A nanobody designed against a HEPN domain-containing protein

The target was a HEPN domain-containing protein from Bacillota.

Target sequence: MNYWLDMGEYDLNTAKAMLDTKRYLYVGFMCHQVIEKMLKGSYVSQKEEVPPYTHNLAYLAELTGLTEEFTEDQRAFIRELRPLNIETRYPENKERIMQALDNEKCLEIYSKTKELSEWIQKRLRS

Starting nanobody, numbered sequentially rather than by an antibody scheme: EVQLVESGGGTVQPGGSLRLSCEVSGTFIDIILMGWDRQAPGKQRELVATILINGITDYADSVKGRFAISRDKDKNTVYLEMNNLKPEDTAVYYCDVIYRNLVKKEAETSWGQGTQVTVSS

Modelled complex:
């Protein structure tokens, strides 16, 4: 059992609840958290060590060797998620994020998050 | 089961102030996001203000600078300070919560029954 993968599934559930209630600012944040936890789960599965304390998705993907296996679309999505971690952003970035996130965009981000999450997990089971 | 109990509504004159509160109770839950929506007669329900458990807030443009959301860290209680109230703020105000149900291992949303706020001269 992998604690990080379980927590990532909880965050995906939470992202869906936020999407269904039109809390779009928080959908982006939760989707970032999903992928962060899936990558940390991959790290634990491979190295059997505590993952680094970081929110940097590209760095985690590199440490786990997944960057080399990602398609360009998956790497681009990692870059798209980076600014959505509102815990580390200044207020002006939050307003820009809010202007970019509507229902259509949040549904797209949620769907890509779910797909990438499933892709990462399938690789761990093989 | 999660229970939400709203209070603090009422009738005030334009320019007045009200403070709404909502106490969230339940066992085996982790609260993630608390907030307030409102619905005026003949209108769709709209978001008013939200607060994430870590303190990050969001407001509807129509209430920015006049309303303030906060929570009591020791209780599962959320507050809405409403200042400089206008007739357009007349609505039923609903408390809401998104929480993790630790038994079902799912995120769930619950709403209160609503409290009436009326702004009229």
């Amino acid at each position: 059992m992998n604690y990080w993968l379980d927590m990532g599934e909880y965050d995906l559930n939470t992202a869906k609840a936020m999407l269904d209630t039109k809390r779009y600012l928080y959908v982006g944040f939760m989707c970032h958290q999903v992928i962060e936890k899936m990558l940390k789960g991959s790290y634990v599965s491979q190295k059997e060590e505590v993952p680094p304390y970081t929110h940097n998705l590209a760095y985690l993907a590199e440490l786990t060797g997944l960057t080399e296996e990602f398609t360009e679309d998956q790497r681009a999505f990692i870059r798209e998620l980076r600014p959505l971690n509102i815990e580390t952003r200044y207020p002006e970035n939050k307003e820009r994020i809010m202007q970019a996130l509507d229902n259509e965009k949040c549904l797209e981000i949620y769907s890509k998050t779910k797909e990438l999450s499933e892709w990462i997990q399938k690789r761990l089971r093989s | 089961e999660v229970q939400l109990v709203e209070s603090g509504g009422g009738t005030v004159q334009p320019g007045g102030s009200l403070r709404l509160s909502c106490e969230v109770s339940g066992t085996f839950i982790d609260i993630i996001l608390m907030g307030w929506d409102r619905q005026a007669p003949g209108k769709q329900r709209e978001l008013v203000a939200t607060i994430l458990i870590n303190g990050i807030t969001d407001y509807a443009d129509s209430v920015k600078g006049r309303f303030a959301i906060s929570r009591d860290k020791d209780k599962n209680t959320v507050y809405l300070e409403m200042n400089n109230l206008k007739p357009e703020d007349t609505a039923v105000y609903y408390c809401d919560v998104i929480y993790r149900n630790l038994v079902k291992k799912e995120a769930e949303t619950s709403w209160g029954q609503g409290t009436q706020v009326t702004v009229s001269s």

None of these binders was made or assayed, and all structures and effects on binding are predictions.

The first variant carried A107V in CDR3, where alanine lay against the target's helical residues Asn13 and Thr14. It was predicted to be advantageous and became the baseline. Valine kept both contacts and reached target Tyr10, probably filling more of the helix surface, while binder Arg100 gained a salt bridge to target Asp11.

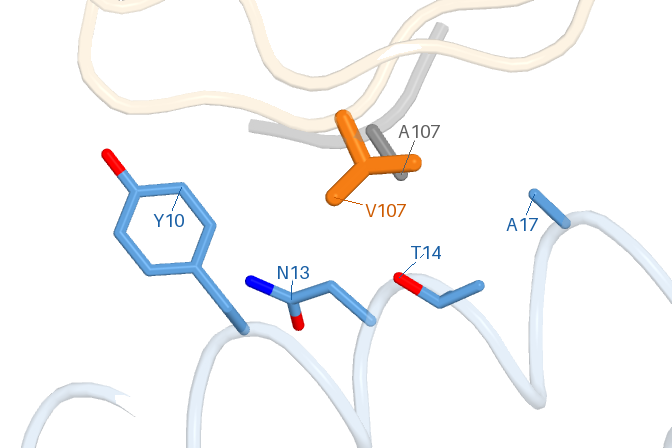
A107V (old side chain gray, new orange) beside target Tyr10, Asn13, Thr14 and Ala17 (blue). In every panel, a dashed line is a polar contact in that particular model; some don't hold up in repeat predictions, and the text doesn't count them.

In D58W+K105R, the original CDR2 aspartate rested on target Leu25, Tyr26 and Met98, and the CDR3 lysine only grazed target Tyr10. Predicted affinity was higher, and both mutations were kept. Trp58 met the same three residues, a largely nonpolar patch that should suit an indole better than a carboxylate. Arg105 formed a salt bridge with target Asp6, so either mutation could have contributed.

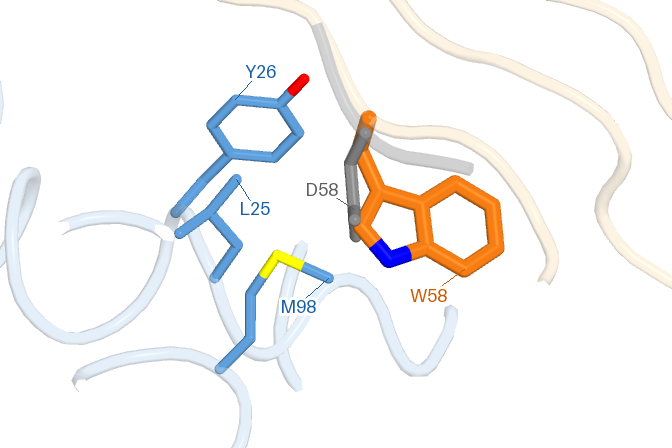
D58W with target Leu25, Tyr26 and Met98.

L52V+I56L altered two CDR2 residues: Leu52, which touched target Tyr26 and Phe29, and Ile56, which touched target Tyr26 and Ile86. The pair was computed to be unfavorable and was dropped. Leu56 preserved its contacts, but Val52 no longer reached Phe29, and binder Leu33 and Thr50 lost interactions with Tyr26. Shortening residue 52 may have loosened the packing around these rings.

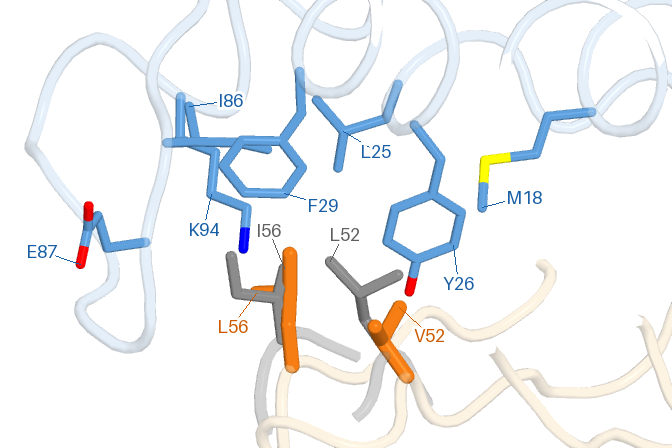
L52V+I56L near target Tyr26, Phe29 and Ile86.

R105K+V107A restored two starting residues, replacing the arginine paired with target Asp6 and the valine covering target Tyr10, Asn13 and Thr14. The variant was inferior by the score, so the baseline stood. Lys105 settled on Tyr10 without the salt bridge, and Ala107 lost Tyr10, although its backbone hydrogen-bonded to Asn13. Either loss could account for the decline.

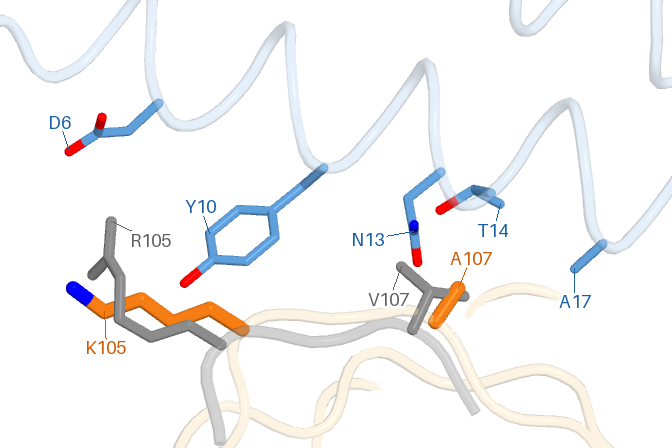
R105K+V107A with target Asp6, Tyr10, Asn13 and Thr14.

L33P+L52P+R105Y replaced the CDR1 leucine touching target Met18, Arg23 and Tyr26, the CDR2 leucine on Tyr26 and Phe29, and the arginine paired with Asp6. The combination was predicted to be severely damaging and was discarded. No reliable binding mode emerged. Prolines remove backbone hydrogen-bond donors and might have distorted both loops, but no single mutation could be blamed.

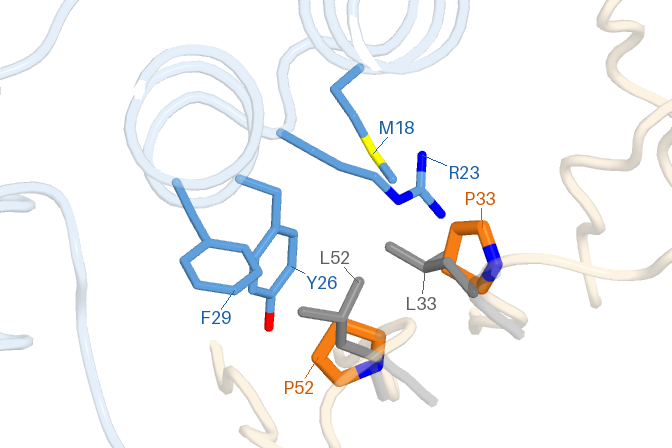
L33P and L52P by target Met18, Arg23, Tyr26 and Phe29.

I56L was then examined alone, at the isoleucine contacting target Tyr26 and Ile86. It was predicted to be tolerated, with no clear gain, and Ile56 stayed. Leucine additionally touched target Leu25, Thr88 and Lys94, so more contacts did not ensure improvement. This result pointed to L52V as the likelier liability in the earlier pair.

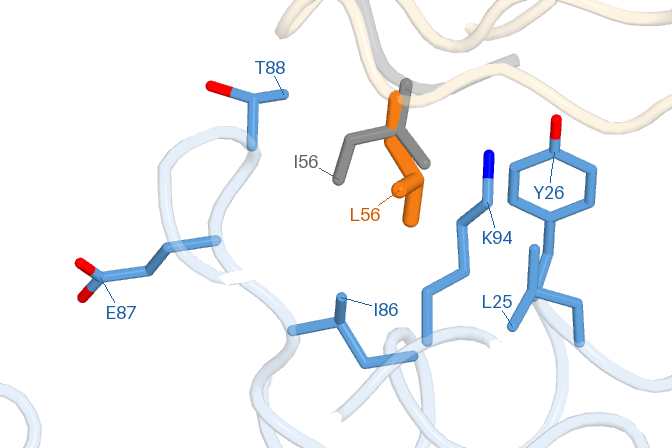
I56L among target Leu25, Tyr26, Ile86, Thr88 and Lys94.

R100V removed a CDR3 arginine that lay along target Met7 and Tyr10 and formed a salt bridge with Asp11. This variant was expected to be a much weaker binder and was not retained. The complex could not be modelled with confidence. Arginine probably anchored this end of the interface, offering both reach and positive charge, which valine lacks.

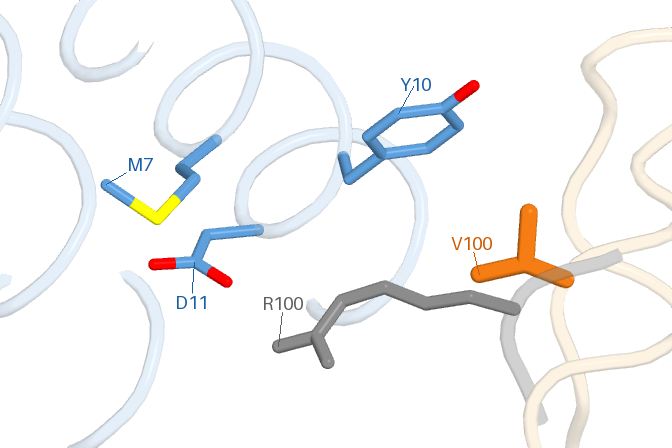
R100V opposite target Met7, Tyr10 and Asp11.

D96F+R105W substituted aromatic rings for two CDR3 residues in salt bridges, Asp96 with target Arg23 and Arg105 with target Asp6. Predicted affinity was far lower, and the baseline was unchanged. The placement of the binder became uncertain. Lost polar pairing or added bulk could have been responsible, at either site.

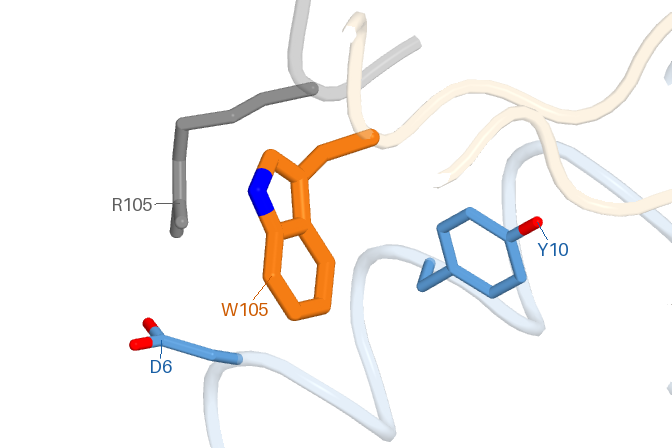
R105W near target Asp6 and Tyr10.

T50S+D96N+T109V changed CDR2 Thr50, which touched target Arg23 and hydrogen-bonded to Tyr26, together with Asp96, paired with Arg23, and CDR3 Thr109, which brushed target Ala17. The set was computed to be favorable and became the baseline. Ser50 kept the hydrogen bond to Tyr26 and added one involving the backbone, while Val109 rested on target Thr21. Asn96 hydrogen-bonded to Arg23, which regained an earlier salt bridge with binder framework residue Asp37. Arg23 thus seemed well served by one acidic and one neutral partner, though the three contributions were not separated.

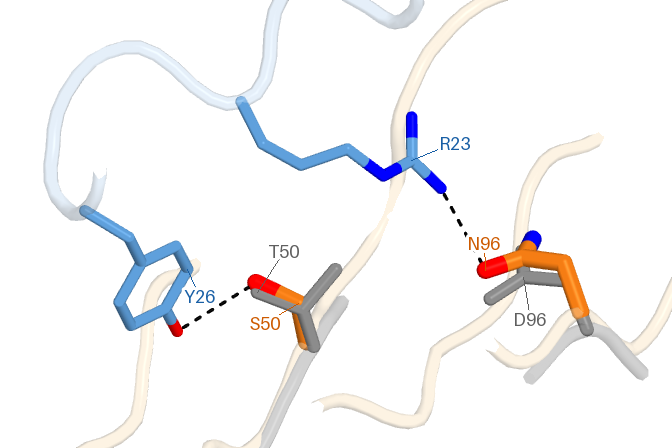
T50S and D96N with target Arg23 and Tyr26.

L33P+L52I+V109P affected Leu33, on target Met18, Arg23 and Tyr26; Leu52, on Tyr26 and Phe29; and Val109, on Thr21. By the score it was markedly inferior, and it was set aside. Ile52 maintained both aromatic contacts, whereas Pro33 kept only Met18 and Pro109 had no consistent partner. Binder Asp37 also lost its salt bridge. The prolines were therefore the more plausible culprits.

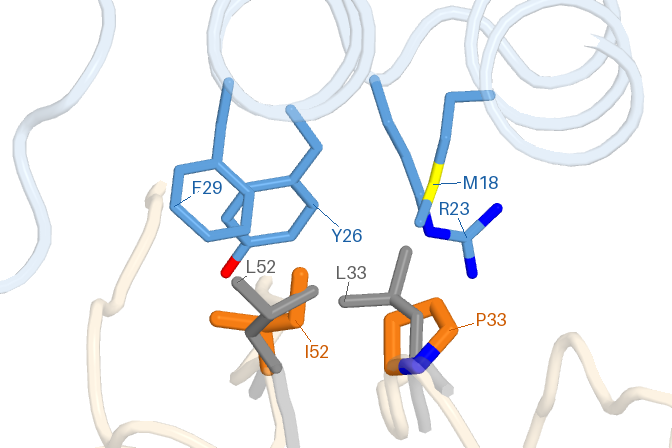
L33P and L52I beside target Met18, Arg23, Tyr26 and Phe29.

I51Y+N96D+V109T altered a CDR2 isoleucine in marginal contact with target Tyr26 and reverted the residues meeting target Arg23 and Thr21. Predicted affinity was essentially unchanged, and the variant was not adopted. Tyr51 remained peripheral, Thr109 only skimmed target Ala17, and Asp96 took over the Arg23 salt bridge from binder Asp37. This suggested that the serine at position 50 mattered in the earlier gain, unless Tyr51 was offsetting the reversions.

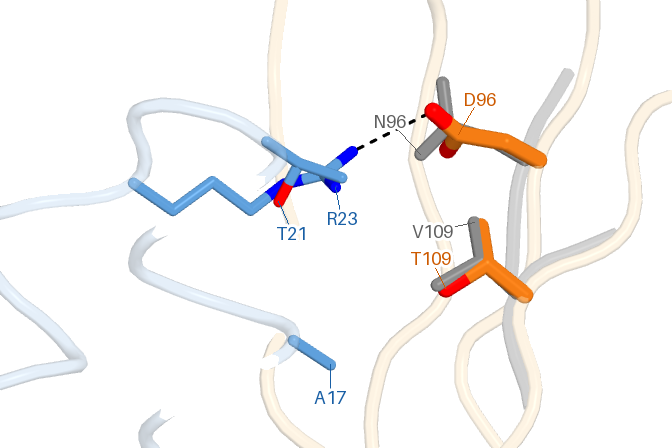
N96D and V109T with target Ala17, Thr21 and Arg23.

I56F put a ring in place of the isoleucine that lay against target Tyr26 and Ile86 and made a backbone hydrogen bond with Tyr26. The mutation was predicted to be damaging, so isoleucine remained. Phe56 touched target Leu25, Ile86 and Lys94 but lost both Tyr26 interactions. Because the tolerated leucine had preserved them, the ring was probably too bulky to sit the same way.

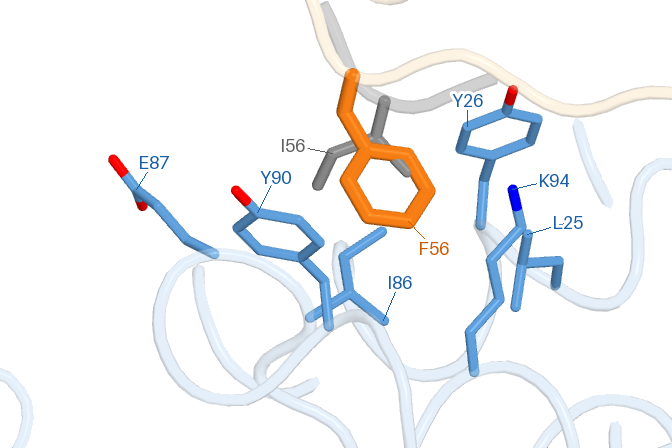
I56F among target Leu25, Tyr26, Ile86 and Lys94.

S50G+T57V removed two CDR2 hydroxyls, from the serine bonded to target Tyr26 and the threonine with a backbone hydrogen bond to target Lys94. A weaker binder was expected, and neither mutation was kept. Both backbone bonds survived, but Gly50 lost the side-chain hydrogen bond and packing with Tyr26. That loss was the likelier cause, although T57V was not isolated.

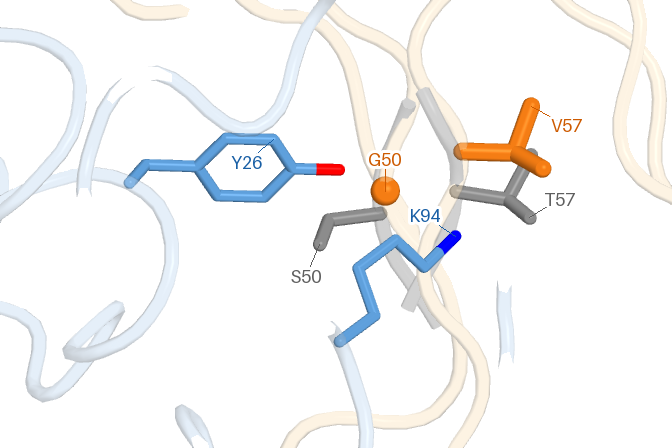
S50G+T57V with target Tyr26 and Lys94.

S50W+I51P+R100N replaced Ser50 and the peripheral Ile51, both beside target Tyr26, and Arg100, which engaged target Met7, Tyr10 and Asp11. It was computed to be highly unfavorable and was rejected. The binder shifted, with Trp50 lying on target Arg23 and Tyr26, Asn100 scarcely reaching Tyr10, and Leu52 leaving target Phe29. Losing the arginine could have sufficed, as with R100V, but crowding by tryptophan or strain from proline may have added to the effect.

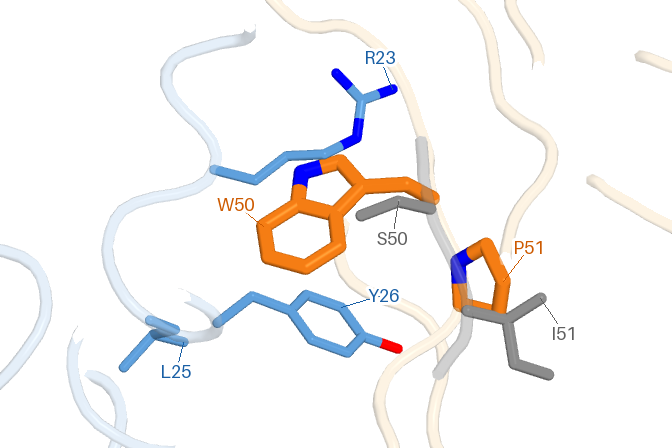
S50W and I51P near target Arg23, Leu25 and Tyr26.

R105G+V107A trimmed Arg105, which in this baseline only grazed target Tyr10, and Val107, which covered target Tyr10, Asn13 and Thr14. Predicted affinity fell, leaving the baseline in place. Gly105 made little contact, Ala107 again lost Tyr10, and binder Arg100 lost target Met7. As Arg105 had no salt bridge to lose here, the result was consistent with the benefit of valine seen in isolation.

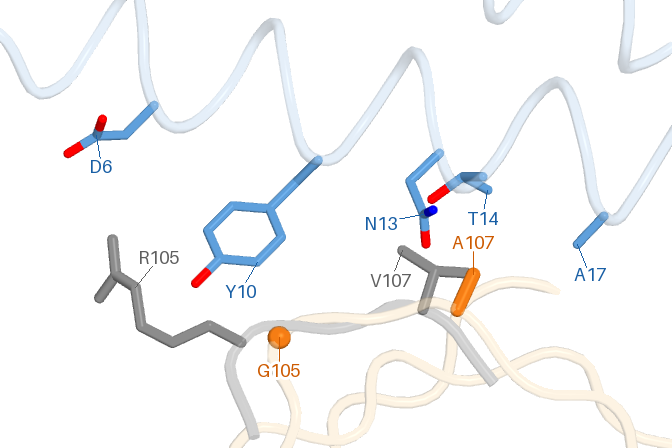
R105G+V107A with target Asp6, Tyr10, Asn13 and Thr14.

L33E+V109I changed the leucine touching target Met18, Arg23 and Tyr26 and the valine on target Thr21. The pair was predicted to be strongly damaging and was not carried forward. No dependable model of the complex was obtained. Burying a carboxylate against methionine and tyrosine probably cost more than the nearby arginine could repay, though an effect of Ile109 was not excluded.

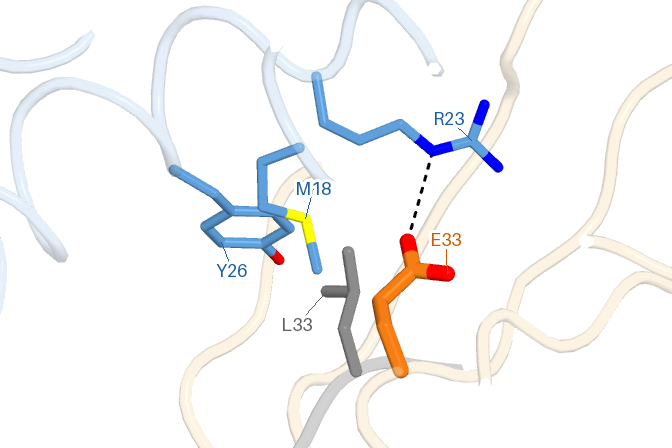
L33E beside target Met18, Arg23 and Tyr26.

The best design overall carried T50S+D58W+D96N+K105R+A107V+T109V. It was far superior to the start by the score, and its interface was predicted with confidence.

Final sequence: EVQLVESGGGTVQPGGSLRLSCEVSGTFIDIILMGWDRQAPGKQRELVASILINGITWYADSVKGRFAISRDKDKNTVYLEMNNLKPEDTAVYYCNVIYRNLVKREVEVSWGQGTQVTVSS

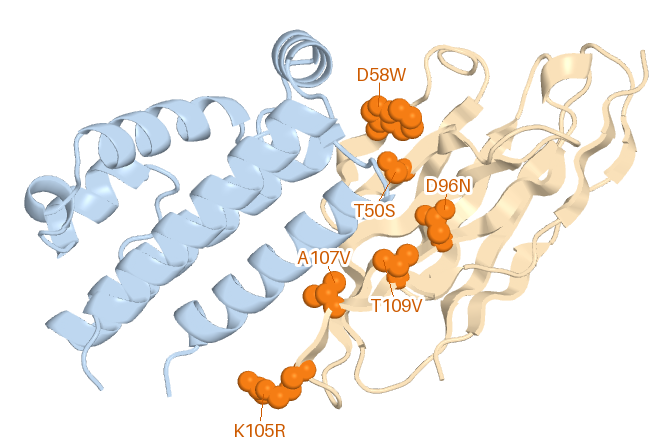
The final complex, with the target pale blue, the binder pale orange and mutated side chains as orange spheres.

Overall, the predictions favored nonpolar packing around target Tyr26, supplied by binder Leu33, Leu52, isoleucine or leucine at 56, and Trp58, which also covered target Leu25 and Met98. A small hydroxyl-bearing residue suited position 50. Along the target's Met7 to Thr14 helix, they favored a long, positive arginine at 100 to meet Asp11 and the branched valine at 107 over alanine. Target Arg23 was suited by polar partners, binder Asp37 and either asparagine or aspartate at 96. The evidence for Arg105 and Val109 was less decisive.

The predictions disfavored valine at 100 and phenylalanine at 56 as single mutations. From combined mutations only, they also argued against prolines in the binding loops, a charge at 33, a shorter side chain at 52, glycine or tryptophan at 50, and aromatic rings at 96 and 105.